# Interface edits in a minibinder against a bacterial DUF4143 domain-containing protein

The target was a bacterial DUF4143 domain-containing protein.

Target sequence: MVFSELIKMGYKPKYNLFYYKTRNNKEVDFILRENLKVKTLIQVAYQVDEAGVKEREMKALAEASEELKCNKLIVLTWDHEEEIMWQEKKIKFIPVWKWMLKL

Starting minibinder sequence: QSLKELADEVLDGMPPESREMVRRFLKYAEEAGASEAELKRFLRRLEELVESGQDDGPTIFRAMFIFALEWRQELERQ

In silico complex, binder last:
């Protein structure tokens, strides 16, 4: 699990960032909360080029999006940048170096 | 030791594909307002990873993600 890997590397958890598991046991690496509202759902995936990887990440995001009523869905990657409409939800794949900016 | 000197030393120890990605990350972090002290702390963490042989792409990615995540959270507190 990405969250536990980050803790081993020295990440200090904050109040506004949480691991989430849907009722069907699909994992979303982080949800970002702001003022008690879920603002962003975040998957962290170094590479997504192998068959089925994008779909798995997107299925989890879409399911969590329905449960949490949040439509800002991103996948943070090493270098993959893409925007996909999947099940009528916009999902952005963004390299982490680009995401850290206030874009 | 200057930020540039530290960056050059750390990047020289990394695989070429990781060098390019880390260089982009440092450039954008600096342009976005990360302080020299913050960038040096990140580079020293990378140096530890390189010196211990933990410099594969996924490990460097996680280090970059931790820095980006913590830095964005600090900005939101202001």
């Amino acid at each position: 699990m990405v969250f536990s890997e980050l803790i081993k590397m020295g990440y200090k958890p904050k109040y506004n960032l949480f691991y989430y598991k849907t009722r069907n046991n699909k994992e979303v690496d982080f949800i970002l909360r702001e003022n008690l509202k879920v603002k962003t759902l975040i998957q962290v995936a170094y590479q997504v080029d192998e068959a089925g990887v994008k779909e798995r990440e997107m299925k989890a995001l879409a399911e969590a999006s329905e449960e949490l009523k949040c439509n800002k869905l991103i996948v943070l990657t090493w270098d993959h940048e893409e925007e996909i409409m999947w099940q009528e939800k916009k999902i952005k794949f963004i390299p982490v170096w680009k995401w850290m900016l206030k874009l | 030791q200057s930020l540039k000197e530290l960056a050059d030393e750390v990047l020289d120890g990394m695989p070429p594909e990781s060098r390019e990605m880390v260089r982009r990350f440092l450039k954008y972090a600096e342009e976005a307002g990360a302080s020299e002290a913050e960038l040096k702390r990140f580079l020293r963490r990378l140096e530890e990873l390189v010196e211990s042989g933990q410099d594969d792409g996924p490990t460097i990615f996680r280090a970059m993600f931790i820095f980006a995540l913590e830095w964005r959270q600090e900005l939101e507190r202001q």

All structures and binding effects described here were computed rather than measured.

## 1. Y28E

Following Y28E, in binder helix 2, predicted binding was essentially unchanged. Glutamate still lay against target Trp97 and Leu101, suggesting that these contacts did not require an aromatic ring. The starting design was retained.

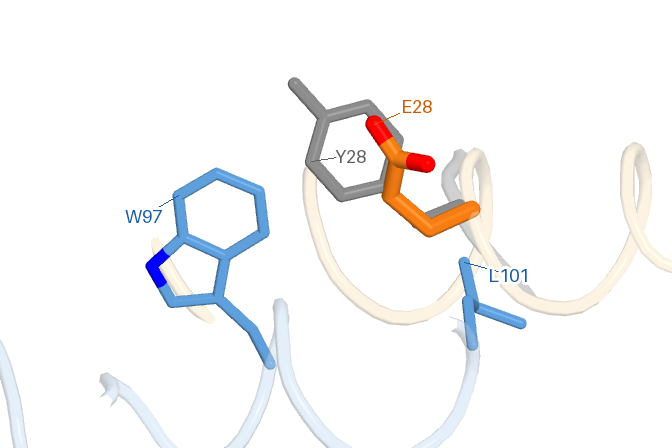
Y28E beside target Trp97 and Leu101, with the old side chain gray, the new one orange and target residues blue. Here and below, any dashes link polar atoms that lie close in one sampled model; a bond that most other predictions lack is treated as absent in the text.

## 2. R45K

For the R45K variant, predicted affinity stayed level. Arg45, in binder helix 3, had only grazed target Met9, whereas lysine hydrogen-bonded to its backbone. The bond brought no evident benefit, and the edit was dropped.

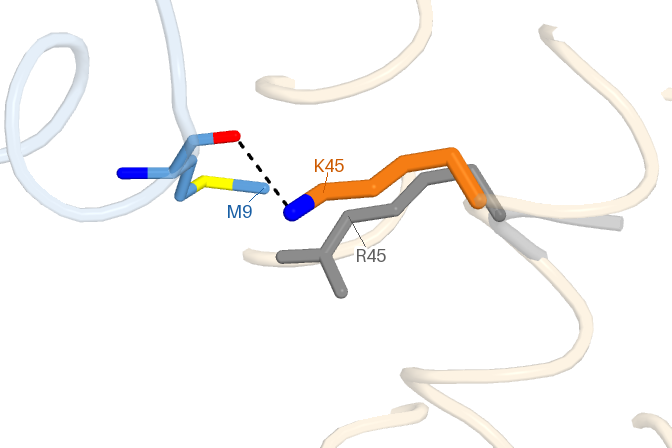
R45K beside target Met9.

## 3. R24W

According to the structural model, R24W greatly decreased binding, and it was discarded. Arg24, in binder helix 2, had rested against target Trp97. The bulky indole may have fitted poorly there, but the variant could not be placed reliably on the target, leaving the cause uncertain.

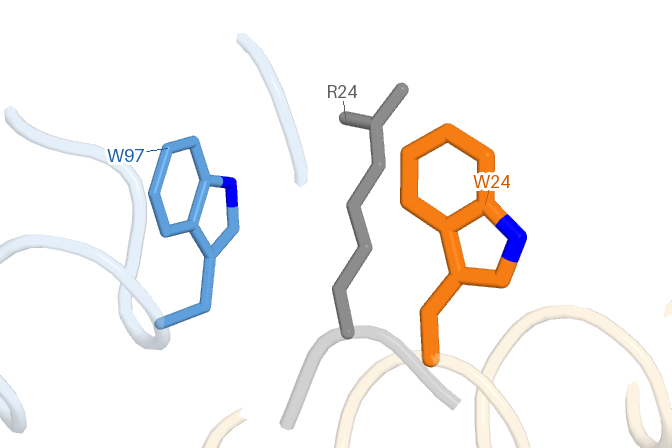
R24W beside target Trp97.

## 4. Q73D

With Q73D, in binder helix 4, predicted binding deteriorated. Glutamine had touched target Lys14 and hydrogen-bonded to Asn16, while aspartate met only target Tyr15. The shorter side chain probably covered this stretch less well, and it was not kept.

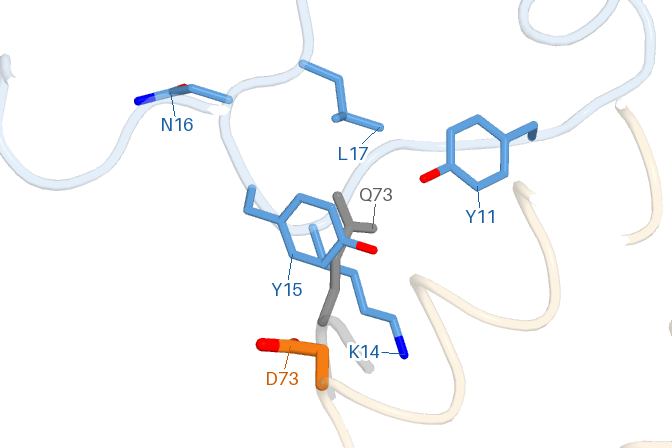
Q73D among target Lys14, Tyr15 and Asn16.

## 5. Y28M, L69W and L75Y

Compared with the starting design, the binder carrying Y28M, L69W and L75Y lost predicted affinity and was set aside. In helix 4, binder Trp69 kept target Leu17 but exchanged Tyr11 for Leu32 and Trp99. Binder Met28 lost target Leu101, and binder Tyr75 scarcely reached target Lys102. The binder also shifted, perhaps to accommodate the larger rings, although no single edit could be blamed.

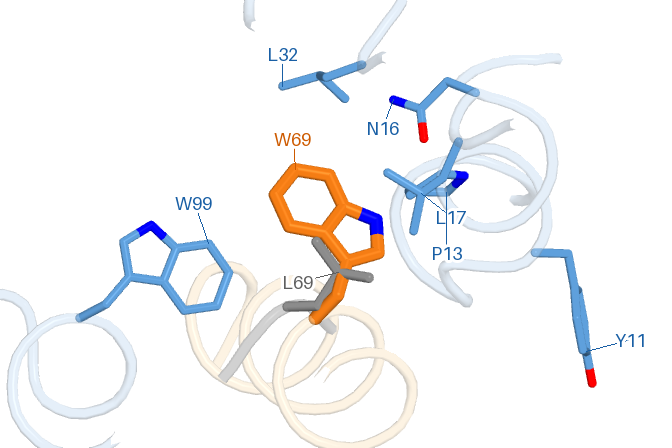
L69W among target Tyr11, Leu17, Leu32 and Trp99.

## 6. P58E, I60L and E70D

Together, P58E, I60L and E70D, all in binder helix 4, had no appreciable effect on predicted binding. Binder Glu58 preserved the contact with target Tyr46, and binder Leu60 lost target Trp78. Binder Asp70 traded contact with target Tyr11 for a salt bridge to Lys14. Gains and losses may have cancelled, and none of the edits was adopted.

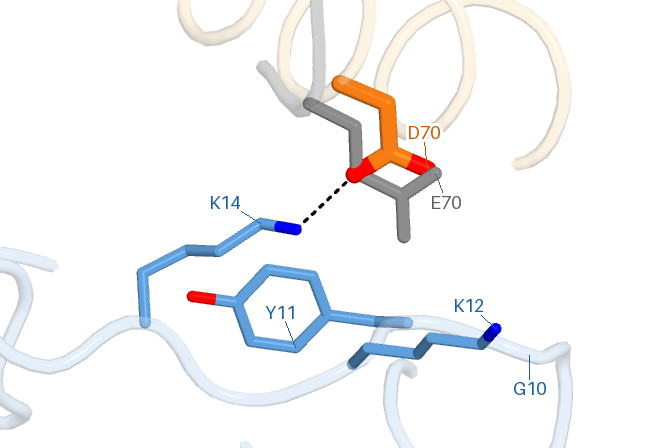
E70D near target Tyr11, Lys12 and Lys14.

## 7. R77K

Following R77K, the modelled complex bound about as well as before. Arg77, at the end of binder helix 4, had sat near the similarly charged target Lys14, while lysine made no lasting contact. Any repulsion relieved was apparently minor, and the starting design remained the best design so far.

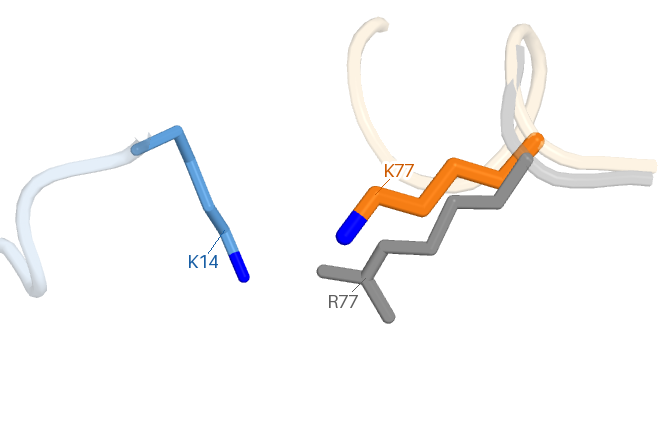
R77K near target Lys14.

## 8. M64S

For the M64S variant, predicted affinity fell, and the edit was rejected. Met64, in binder helix 4, had spanned target Trp78 and Val96, but serine reached only Trp78. Binder Gln73 also lost its hydrogen bond to target Asn16. A small polar group probably covered this hydrophobic surface poorly.

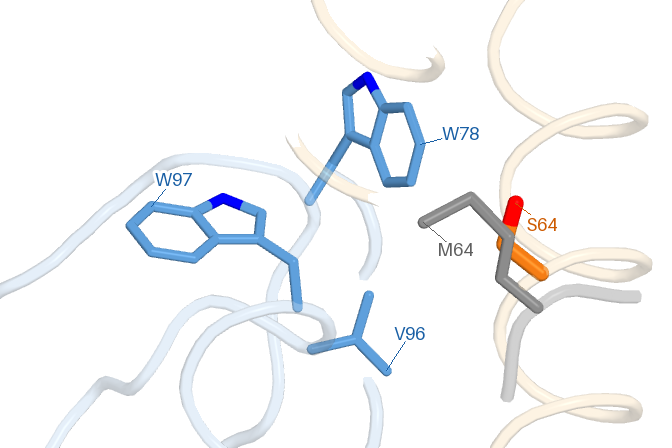
M64S beside target Trp78, Val96 and Trp97.

## 9. F65V

In the structural model, F65V greatly increased binding, and this variant became the best design so far. Phe65, in binder helix 4, had contacted target Leu6, Phe30, Val44, Leu76, Val96 and Trp99, of which valine kept only Val44 and Val96. Meanwhile, binder Phe25 gained target Val96, and binder Leu69 gained target Trp99. The ring may have crowded the site, with compact, still hydrophobic valine letting its neighbours settle closer. A longer list of contacts did not necessarily mean a better fit.

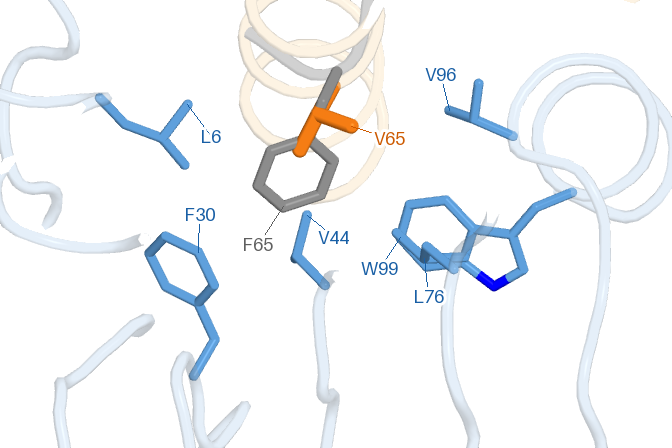
F65V among target Leu6, Phe30, Val44, Leu76, Val96 and Trp99.

## 10. I60M, A68L and E76Y

When I60M, A68L and E76Y were added to helix 4 of the F65V design, predicted binding deteriorated sharply. Binder Met60 lost target Trp78, and binder Tyr76 found no stable partner. Binder Leu68 met target Trp99 and Met100, as alanine had, while binder Phe25 lost target Val96 and Trp97. Extra bulk at a close approach was a plausible but unisolated cause. The edits were dropped.

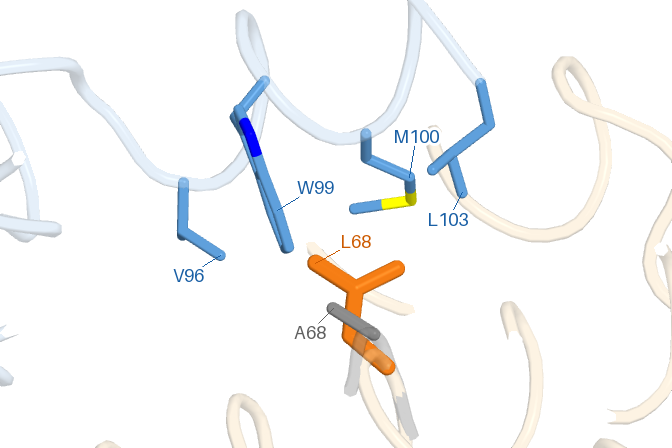
A68L beside target Val96, Trp99 and Met100.

## 11. F61Y, W71R and E76N

Compared with the best design so far, the binder carrying F61Y, W71R and E76N in helix 4 showed a large loss of predicted affinity and was discarded. Binder Tyr61 kept most of the phenylalanine's contacts and hydrogen-bonded to the backbone of target Leu76 and Thr77. Binder Arg71 lost the tryptophan's contact with target Met100, and binder Asn76 had no steady partner. Either burying a hydroxyl or removing the indole could have been costly.

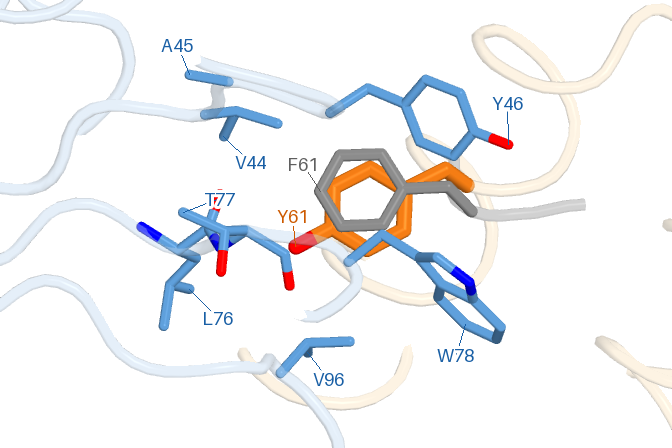
F61Y among target Val44, Leu76, Thr77 and Trp78.

## 12. E31P, F61Y and R77K

The combination of E31P, F61Y and R77K was predicted to be strongly unfavorable and was not retained. Binder Tyr61 again bonded to the target backbone, now including Trp78, and the binder shifted. Pro31 lost a faint contact with target Leu101 and may have distorted binder helix 2, while binder position 77 stayed unengaged. Both Tyr61 variants thus fared badly despite added hydrogen bonds, though neither isolated that edit.

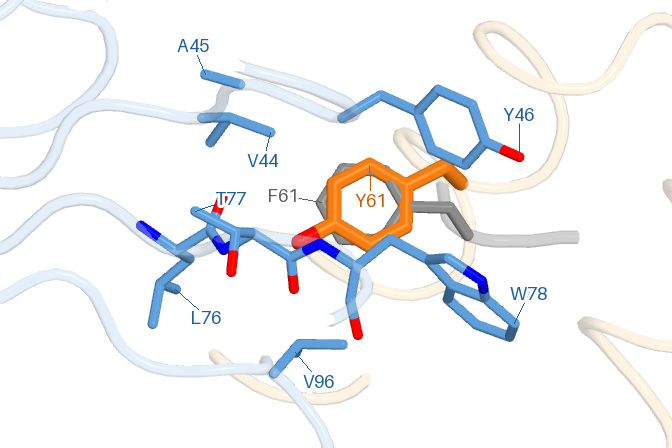
F61Y beside target Tyr46, Leu76, Thr77 and Trp78.

## 13. Y28T, I60Y and Q73W

Following Y28T, I60Y and Q73W, computed binding was about unchanged, and the F65V design stood. Binder Thr28 exchanged target Trp97 for Met100, and binder Tyr60 maintained contact with target Trp78. Binder Trp73 lost the hydrogen bond to target Asn16 but lay along Lys14, Tyr15 and Asn16, suggesting that covering this stretch could substitute for the bond.

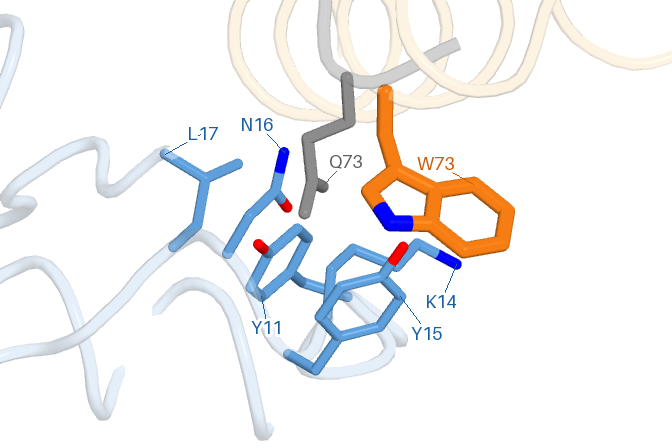
Q73W beside target Lys14, Tyr15 and Asn16.

## 14. Y28W, V65N and R72Y

For the variant with Y28W, V65N and R72Y, predicted affinity fell steeply, and the edits were abandoned. No reliable binding arrangement emerged, so the new contacts were unknown. Binder Val65 had faced target Val44 and Val96, probably a poor setting for a polar amide. However, binder Tyr28 and Arg72 had touched target Trp97 and Trp99, respectively, and replacing them could also have contributed.

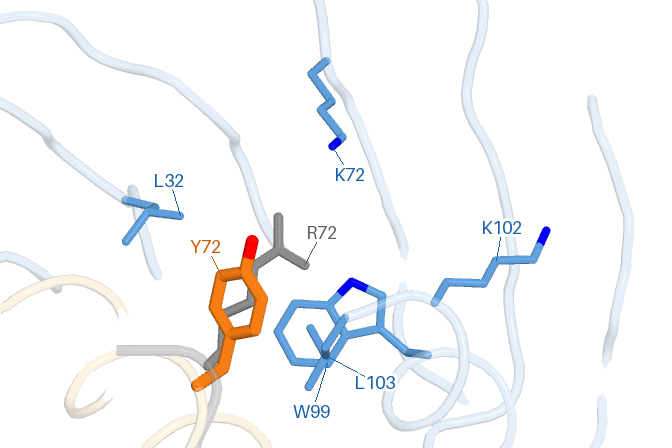
R72Y, with the variant laid onto the earlier design's pose, near target Trp99 and Leu103.

## 15. R24E, R62K and R77N

According to the model, R24E, R62K and R77N together decreased binding, and they were not kept. Arg62, in binder helix 4, had formed a salt bridge with target Glu5 and touched Leu6 and Met9, whereas lysine merely brushed target Leu6 and Val44. Binder Glu24 met target Trp78 instead of Trp97, and binder Asn77 remained free. The lost Arg62 contacts offered one possible explanation.

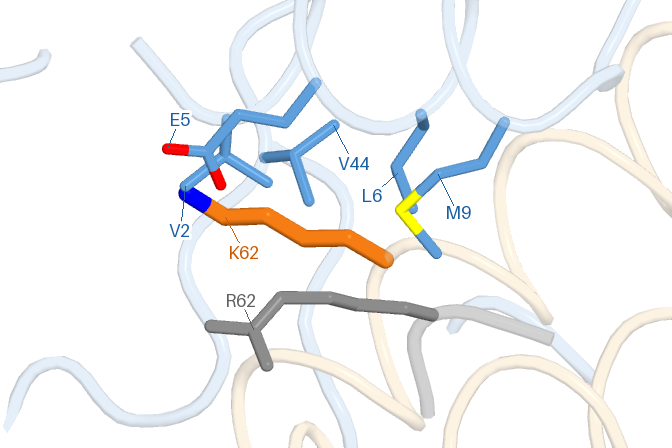
R62K near target Glu5, Leu6, Met9 and Val44.

## 16. I60M, F61M and R77E

With I60M, F61M and R77E, predicted binding deteriorated, leaving the F65V design in place. Binder Met60 still touched target Trp78, and binder Glu77 only grazed target Lys14. Binder Met61 lost the ring's contacts with target Val44, Ala45 and Val96, hinting that a flexible chain filled this site less well than phenylalanine.

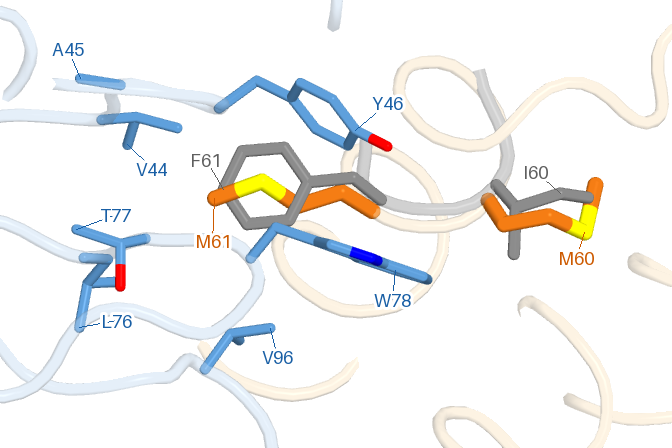
F61M and I60M among target Val44, Tyr46, Trp78 and Val96.

## 17. R24E, E31D and G57E

Compared with the best design so far, the binder carrying R24E, E31D and G57E gained predicted affinity, and all three edits were carried forward. Gly57, in binder helix 4, had hardly reached target Tyr46, whereas glutamate lay against it and formed a hydrogen bond. Binder Glu24 switched from target Trp97 to Trp78, and binder Asp31 stayed marginal to target Leu101. The binder shifted, bringing its Ala29 and Ala32 against target Met100. The Tyr46 bond plausibly helped, but no variant isolated its contribution.

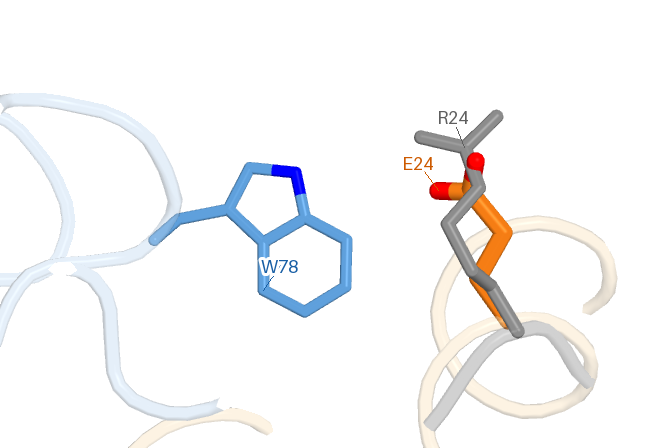
R24E beside target Trp78, with the old binder laid onto the new pose.

## The final design and the target's preferences

The best design overall combined R24E, E31D, G57E and F65V. It was predicted to bind far better than the starting design, and its interface was modelled with confidence.

Final sequence: QSLKELADEVLDGMPPESREMVREFLKYAEDAGASEAELKRFLRRLEELVESGQDDEPTIFRAMVIFALEWRQELERQ

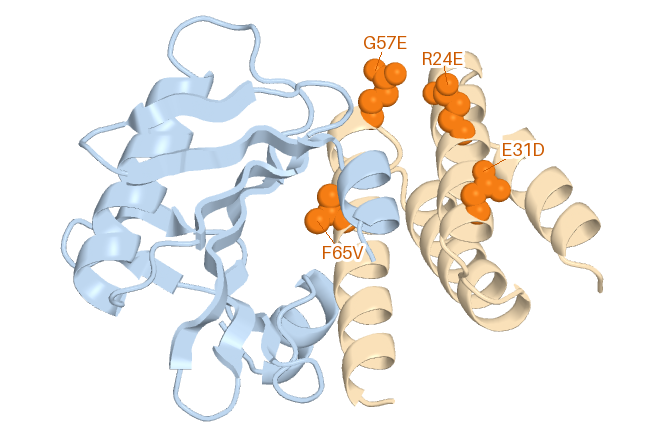
The final complex, with the target pale blue, the binder pale orange and side chains that differ from the start as orange spheres.

The predictions favored a closely fitted hydrophobic face on binder helix 4. This meant phenylalanine at position 61 against target Val44, Tyr46, Trp78 and Val96, methionine rather than serine at 64 against target Trp78, and, most clearly, compact valine at 65 beside target Val44. Binder Ala68, Leu69, Trp71 and Arg72, with Phe25 from helix 2, covered target Trp99 and Met100. Around this core, less direct evidence favored binder Glu57 beside target Tyr46, arginine at binder position 62, and a side chain at 73 long enough to cover target Lys14 to Asn16. Binder positions 28, 45 and 77 tolerated some substitution.

The predictions disfavored tryptophan at binder position 24, serine at 64, phenylalanine at 65 and aspartate at 73. Combined edits also cast doubt on replacing binder Phe61, enlarging Ala68, making position 65 polar or placing proline in helix 2. Overall, they favored side chains of suitable size and polarity over simply adding contacts or hydrogen bonds.